# Substitutions in a minibinder against a Mycobacteroides ABM domain protein

The target was an ABM domain-containing protein from Mycobacteroides.

Target sequence: MLNPDSVLAPVPPAAPPPRPSSTLVYVTGEVTAKLGAEETVWGQLNVLLERTRYDRGNLRYEIFRDAGDPGHFLVHQTWKTPQHLHRHLRSEPVARCIGAIRAAAQVPLALTVCDVQRAHTKPAPTGKRP

Starting minibinder: GEVEEEIIYNGFPFKIKFEVVPDDDDDEYTAIIEFKGDGVTLEVYSKNAEILRLILFDIMRLLAQ

The predicted pose of the binder on its target:
């Protein structure tokens, strides 16, 4: 028999799981352009950078060009929540740029995504013990 | 363990390998997807399966355009 006044602690409904919105997301990408397509890939990465400045929840978007290999690029991103990254990835400008990069890049393209429970923009632990 | 599956998404074939990596506190999910014939390596490290699913389908959608 359940009585709110006589129960030391009412049995609450099951707590909802922690919302993904409280988890930072760290993303890295690595792209090597096909021979002769180096500026095409770099240009598309710059379009992504400029567009992403206006995306809600983007905390950092950095692109890097390898000084020793001008066709090799890295991308580092930090997002406030997985939902912000999800919305970004669903946007038409991103789809257009990714399509162009994919057509101009050597395979495989590498992308790493980590959720982070702390407010730090550390690189994904890609060498972390399996 | 490790589970490998081939699927067709929007008419494009993908090969998806799921791995559960034990952690001292929690399991961590890893998914590796490969667009058959073109290759994209996606690694998602998350203790939240919903995050893994969201990002996996986003990437497949982007590749299947």
């Amino acid at each position: 028999m359940l009585n709110p006044d006589s129960v030391l602690a009412p049995v609450p409904p099951a707590a909802p799981p922690p919302r993904p919105s409280s988890t930072l997301v760290y993303v890295t990408g690595e792209v090597t352009a096909k021979l002769g397509a180096e500026e095409t890939v770099w240009g598309q990465l710059n379009v992504l950078l400029e567009r992403t400045r206006y995306d809600r929840g983007n905390l950092r978007y950095e692109i890097f060009r390898d000084a020793g290999d001008p066709g090799h690029f890295l991308v580092h991103q930090t997002w406030k929540t997985p939902q912000h990254l999800h919305r970004h990835l669903r946007s038409e400008p991103v789809a257009r740029c990714i399509g162009a990069i994919r057509a101009a890049a050597q395979v495989p393209l590498a992308l790493t995504v980590c959720d982070v429970q702390r407010a730090h923009t550390k690189p994904a632990p890609t060498g972390k013990r399996p | 363990g490790e589970v490998e599956e081939e699927i067709i998404y929007n008419g494009f074939p993908f090969k998806i390998k799921f791995e559960v990596v034990p952690d001292d506190d929690d399991d961590e999910y890893t998914a590796i997807i490969e667009f058959k014939g073109d290759g994209v390596t996606l690694e998602v490290y998350s203790k939240n399966a919903e995050i893994l699913r969201l990002i996996l389908f986003d990437i497949m959608r982007l590749l299947a355009q």

The binder's fourth strand paired through its backbone with the target strand from Leu109 to Asp115. Its helix lay against the target's helical face, including His86, Leu89 and Ala95, and its Asp38 formed a salt bridge with target Arg102.

All structures and outcomes here came from a prediction model and may not reflect real binding. Each candidate was built on the baseline, the best design up to that point, and compared with it.

## Candidate 1

D58S replaced a binder helix aspartate that hydrogen-bonded to target His86 and touched Leu89. The predicted effect on binding was unfavorable. The model could not place the binder reliably, perhaps because serine, shorter and uncharged, was a weaker partner for the histidine.

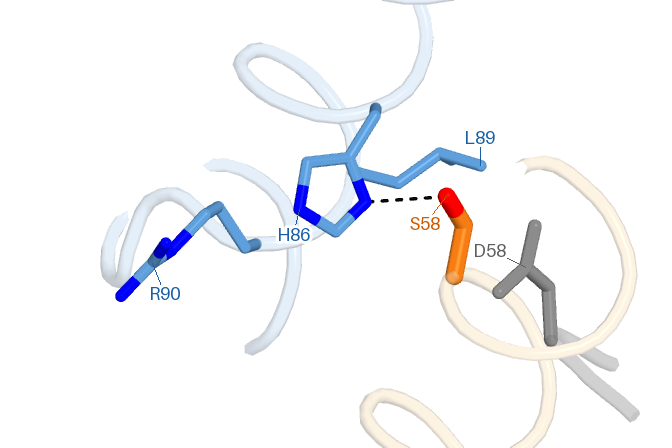
D58S beside target His86, Leu89 and Arg90, with the old side chain gray, the new one orange and target residues blue. These views use one predicted model apiece and draw its polar contacts as dashes; the text follows the consensus of the predictions, so the two can differ.

## Candidate 2

L63D altered the binder's helix end, where the leucine backbone hydrogen-bonded to target Arg102. The change was predicted to hurt binding badly. No dependable pose emerged. That bond needed no particular side chain, so the cost may have come from lost hydrophobic packing or aspartate's poor helix propensity.

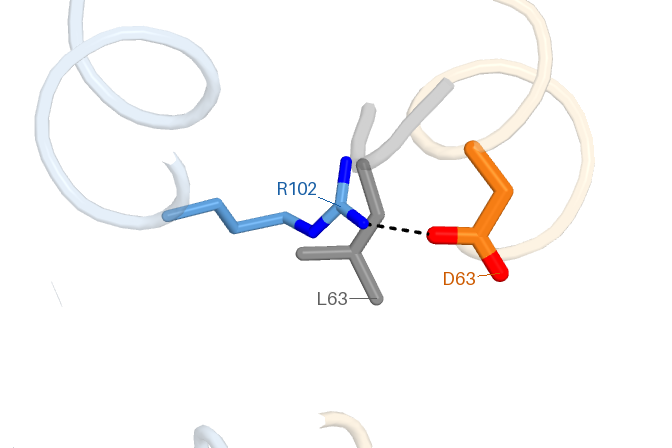
L63D with target Arg102.

## Candidate 3

E43T sat in the binder's pairing strand, where glutamate made backbone hydrogen bonds with target Leu111 and Val113. Predicted binding increased, and this became the baseline. Thr43 kept those bonds and added contact with target Thr112; its branched side chain probably suited a strand. The pose shifted, bringing the binder against the target's N-terminus but breaking its Leu63 bond to target Arg102.

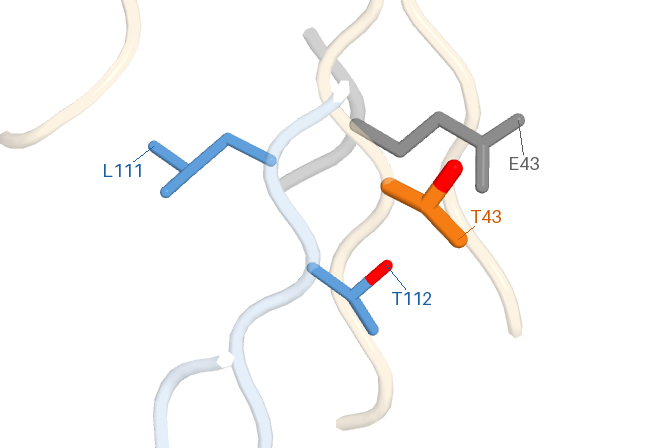
E43T with target Leu111 and Thr112.

## Candidate 4

D38E lengthened the binder acid paired with target Arg102. The expected effect on binding was favorable, and the substitution was kept. Glu38 held the salt bridge and also reached target Val107, plausibly through its extra methylene. Binder Gly39 joined the backbone pairing at target Leu109 and the Leu63 bond returned, while the recent N-terminal contacts disappeared.

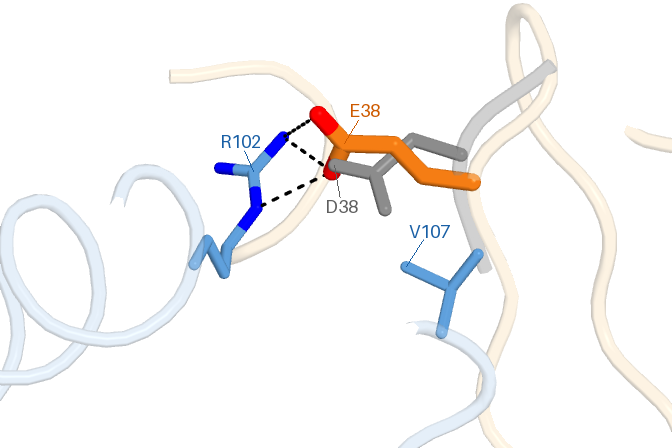
D38E with target Arg102 and Val107.

## Candidate 5

In N48A+L54F+I59T, binder loop residue Asn48 had grazed target Asp115, while in the helix Leu54 had rested on target Pro82 and His86 and Ile59 had brushed Leu111. The combination was predicted to weaken binding sharply. Placement became uncertain. Crowding by phenylalanine or a polar threonine in a hydrophobic spot were possible causes, neither tested alone.

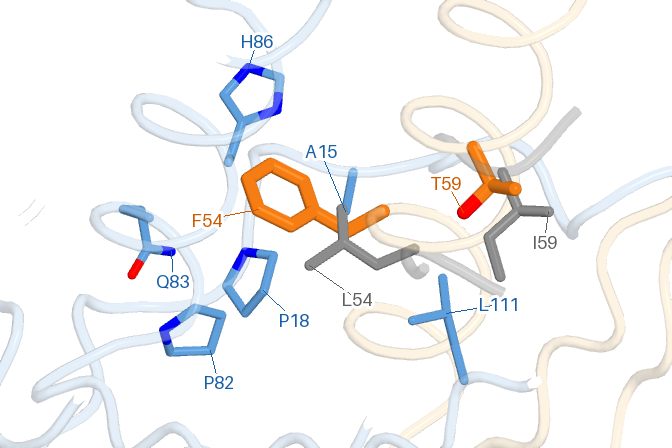
L54F and I59T with target residues including Pro82, His86 and Leu111.

## Candidate 6

D26N+L42G+E50Q changed binder strand residue Leu42, which lay against target Leu111, plus Asp26 and Glu50, which skimmed target Asp115 and Pro18, respectively. Computed binding fell steeply. Gly42 hardly reached Leu111, the other new residues made no lasting contact, and the shifted pose lost the Arg102 salt bridge. Glycine may have loosened the strand, though its effect was not isolated.

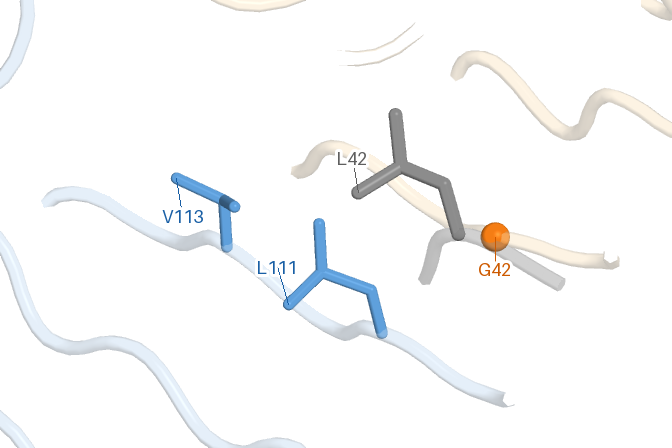
L42G with target Leu111 and Val113.

## Candidate 7

D26N+V40F+T41I involved the binder's loop Asp26, close to target Asp115; its strand Val40, against target Leu109; and its Thr41, backbone-paired with Leu109 and Leu111. The predicted effect was favorable, and all three were carried forward. Asn26 hydrogen-bonded to the Asp115 backbone, Phe40 spread across target Leu109, Ala110 and Leu111, and Ile41 kept the pairing while adding target Pro108. Greater hydrophobic coverage and removal of a like charge could both have contributed.

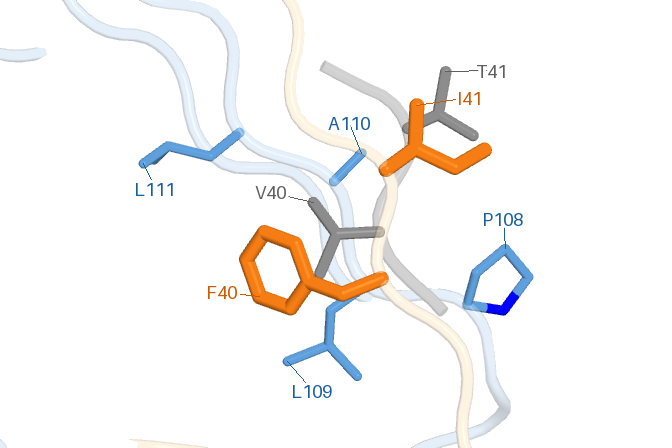
T41I and V40F with target Pro108, Leu109, Ala110 and Leu111.

## Candidate 8

E5F replaced a glutamate in the binder's first strand that hydrogen-bonded to target Ser6. The change was expected to hurt binding considerably. Phe5 only grazed target Pro10, and the binder shifted, losing contacts with target Leu8 and Asp115. The ring could not replace the hydrogen bond, which may have steadied the target's N-terminal loop.

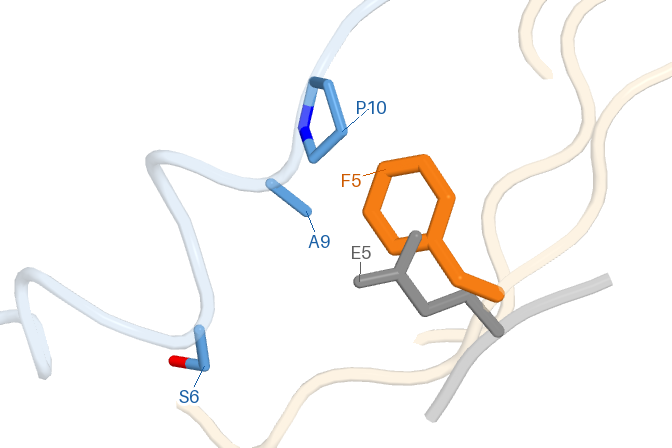
E5F with target Ser6, Ala9 and Pro10, the old binder overlaid on the new pose.

## Candidate 9

D58G removed the binder side chain that met target His86 and Leu89. Predicted binding showed a large decrease. The pose moved, leaving Gly58 faintly touching target Tyr26 and giving up contacts at target Leu8 and Asp115. Losing the His86 bond and making the helix more flexible were plausible contributors.

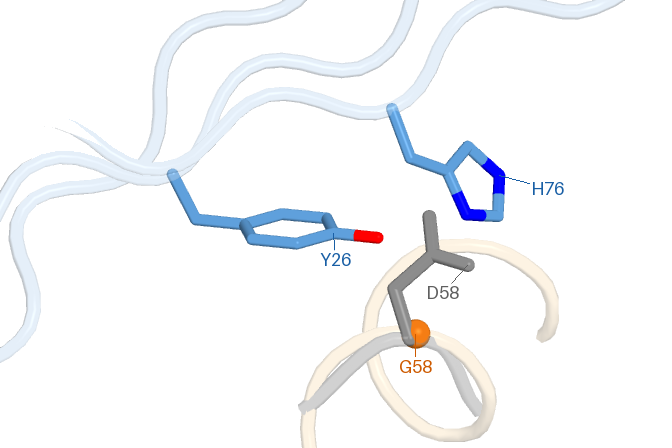
D58G with target Tyr26 and His76, the old binder overlaid on the new pose.

## Candidate 10

E5F+F57E+D58G changed binder Glu5 and Asp58, partners of target Ser6 and His86, along with helix residue Phe57, which leaned on target Leu8. The modelled effect on binding was strongly unfavorable. No trustworthy pose was found. E5F and D58G had each fared poorly alone, so the effect of a charge beside Leu8 remained unknown.

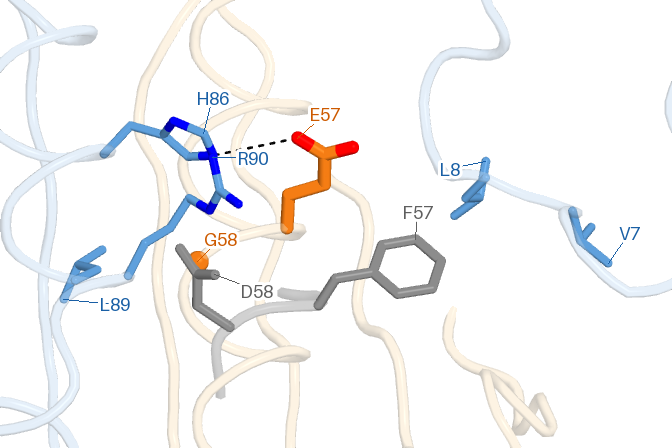
D58G and F57E with target residues including Leu8, His86 and Leu89.

## Candidate 11

I59V trimmed a binder helix residue in light contact with target Leu111. The change was predicted to hurt binding. Val59 had no persistent target contact. The extra methyl group may have helped fill the space beside the strands, although so faint a contact explained little.

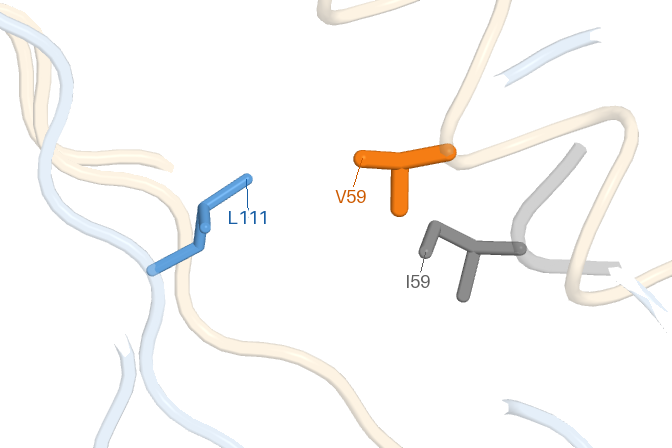
I59V with target Leu111.

## Candidate 12

D58G+I59V+R61T altered the binder helix where Asp58 bonded to target His86, Ile59 brushed Leu111 and Arg61 lay against Arg90. Predicted binding was essentially unchanged, and the baseline stayed. Gly58 and Val59 made only faint contacts, Thr61 still met Arg90, and binder Leu54 gained contacts with target Gln83 and the His86 region. Since D58G and I59V had each been unfavorable alone, R61T may have compensated by removing charge repulsion with Arg90, but it was never tried alone.

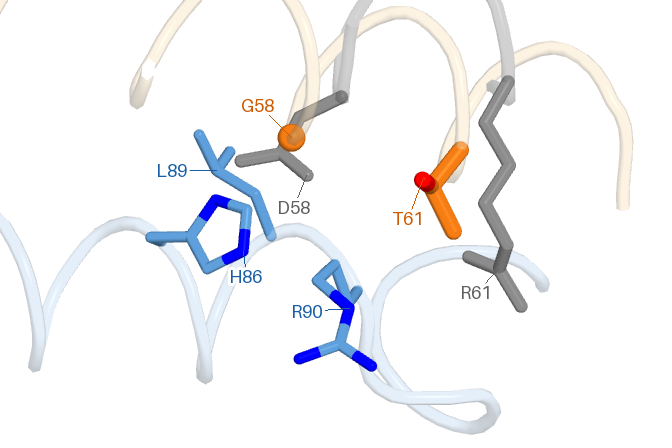
D58G and R61T with target His86, Leu89 and Arg90.

## Candidate 13

L62M changed a binder helix leucine that nestled against target Ala95 and Ile98 and bonded through its backbone to Arg102. The expected effect on binding was unfavorable. Met62 kept the hydrophobic contacts but not the bond, and binder Gln65 lost its hold on Ala95. The more flexible methionine may have seated the helix end less firmly.

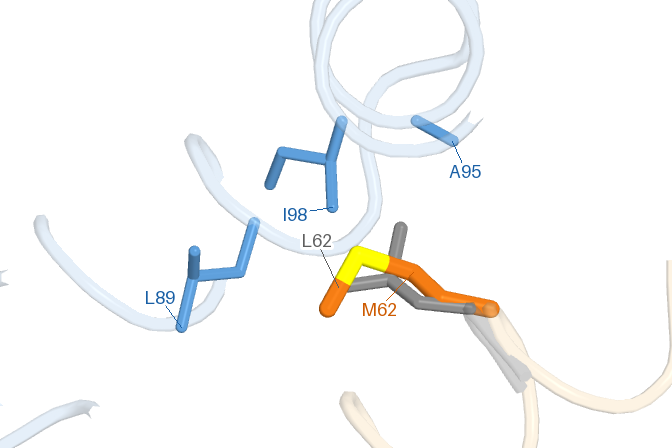
L62M with target Leu89, Ala95 and Ile98.

## Candidate 14

I7F+D24E+E38Y replaced binder strand residues Ile7, against target Leu8, and Glu38, against Arg102 and Val107, plus loop residue Asp24, which had no regular partner. The set was predicted to hurt binding severely. The binder's position was unresolved. Tyrosine could not supply the salt bridge, and phenylalanine may have crowded Leu8, but their effects could not be separated.

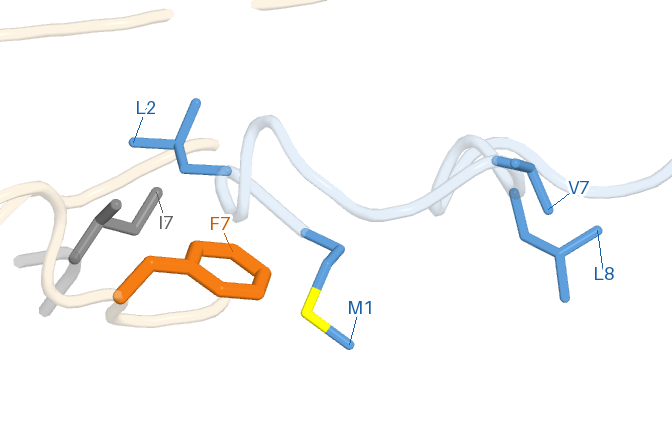
I7F with target Met1, Leu2, Val7 and Leu8.

## Candidate 15

D58S+M60D+Q65K changed binder Asp58, bonded to target His86; helix residue Met60, without a stable contact; and terminal Gln65, bonded to the target Ala95 backbone. Computed binding dropped substantially. Ser58 still bonded to His86, but Asp60 merely skimmed target Arg90, and Lys65 only grazed Ala95 and Arg102. The shifted pose lost the Glu38 salt bridge, possibly in part because lysine brought positive charge near Arg102.

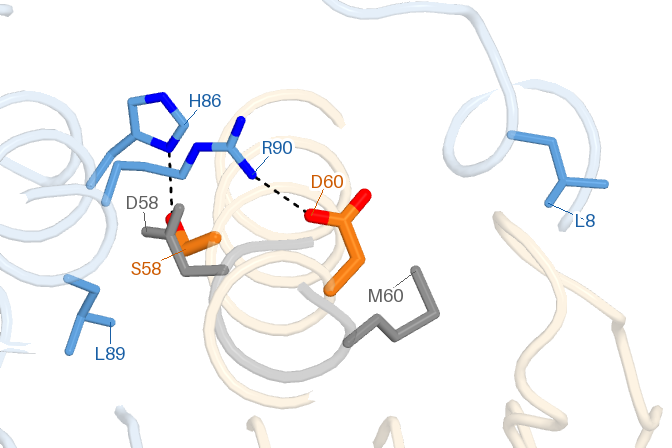
D58S and M60D with target Leu8, His86, Leu89 and Arg90.

## Candidate 16

E5I+I7V+I41M altered binder strand residues Glu5, bonded to target Ser6; Ile7, against Leu8; and Ile41, which touched Pro108 within the backbone pairing. The predicted effect was strongly unfavorable. The model settled on no reliable arrangement. As with E5F, position 5 lost its polar group, though a smaller residue at 7 or an unbranched one at 41 could also have mattered.

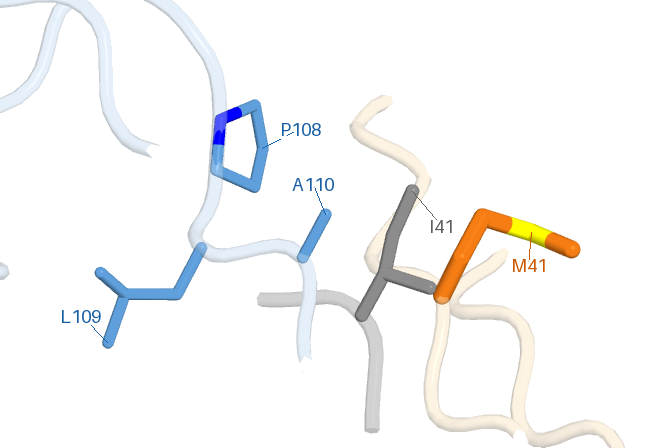
I41M with target Pro108, Leu109 and Ala110.

## The resulting design

Candidate 7 was the best overall, carrying D26N+D38E+V40F+T41I+E43T. It was predicted to bind far better than the start, with a confidently modelled interface.

Final sequence: GEVEEEIIYNGFPFKIKFEVVPDDDNDEYTAIIEFKGEGFILTVYSKNAEILRLILFDIMRLLAQ

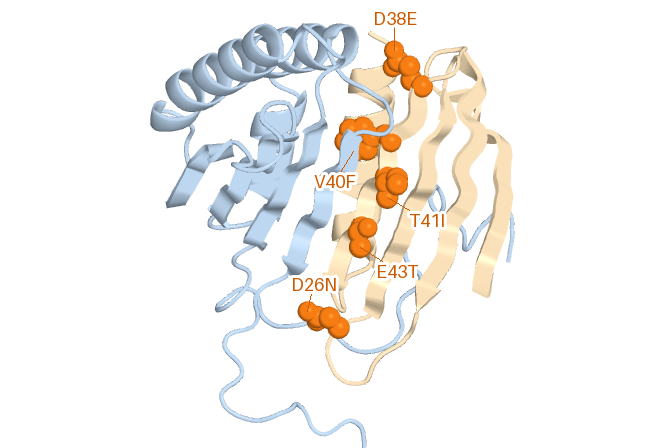
The final complex, with the target pale blue, the binder pale orange and side chains that differ from the start shown as orange spheres.

## What the target wanted

The predictions favored a binder strand paired along target Leu109 to Asp115, with hydrophobic residues at binder positions 40 to 42, threonine at 43 and tyrosine at 45. Glutamate at 38 suited target Arg102 and Val107. Asparagine at 26 bonded to target Asp115, though its benefit, like those of Phe40 and Ile41, was seen only in combination.

In the binder helix, they favored Asp58 facing target His86, isoleucine at 59, and leucines at 62 and 63 near target Ala95, Ile98 and Arg102. At the target's N-terminal loop, they favored binder Glu5 beside Ser6, with Ile7 and Phe57 covering Leu8.

The predictions argued against hydrophobic residues at binder position 5, aspartate at 63, methionine at 62, and shortening 58 or 59 alone. Combinations that put glycine in the pairing strand or lost the Arg102 salt bridge also fared poorly. Removing the positive charge opposite target Arg90 remained a plausible but unconfirmed gain.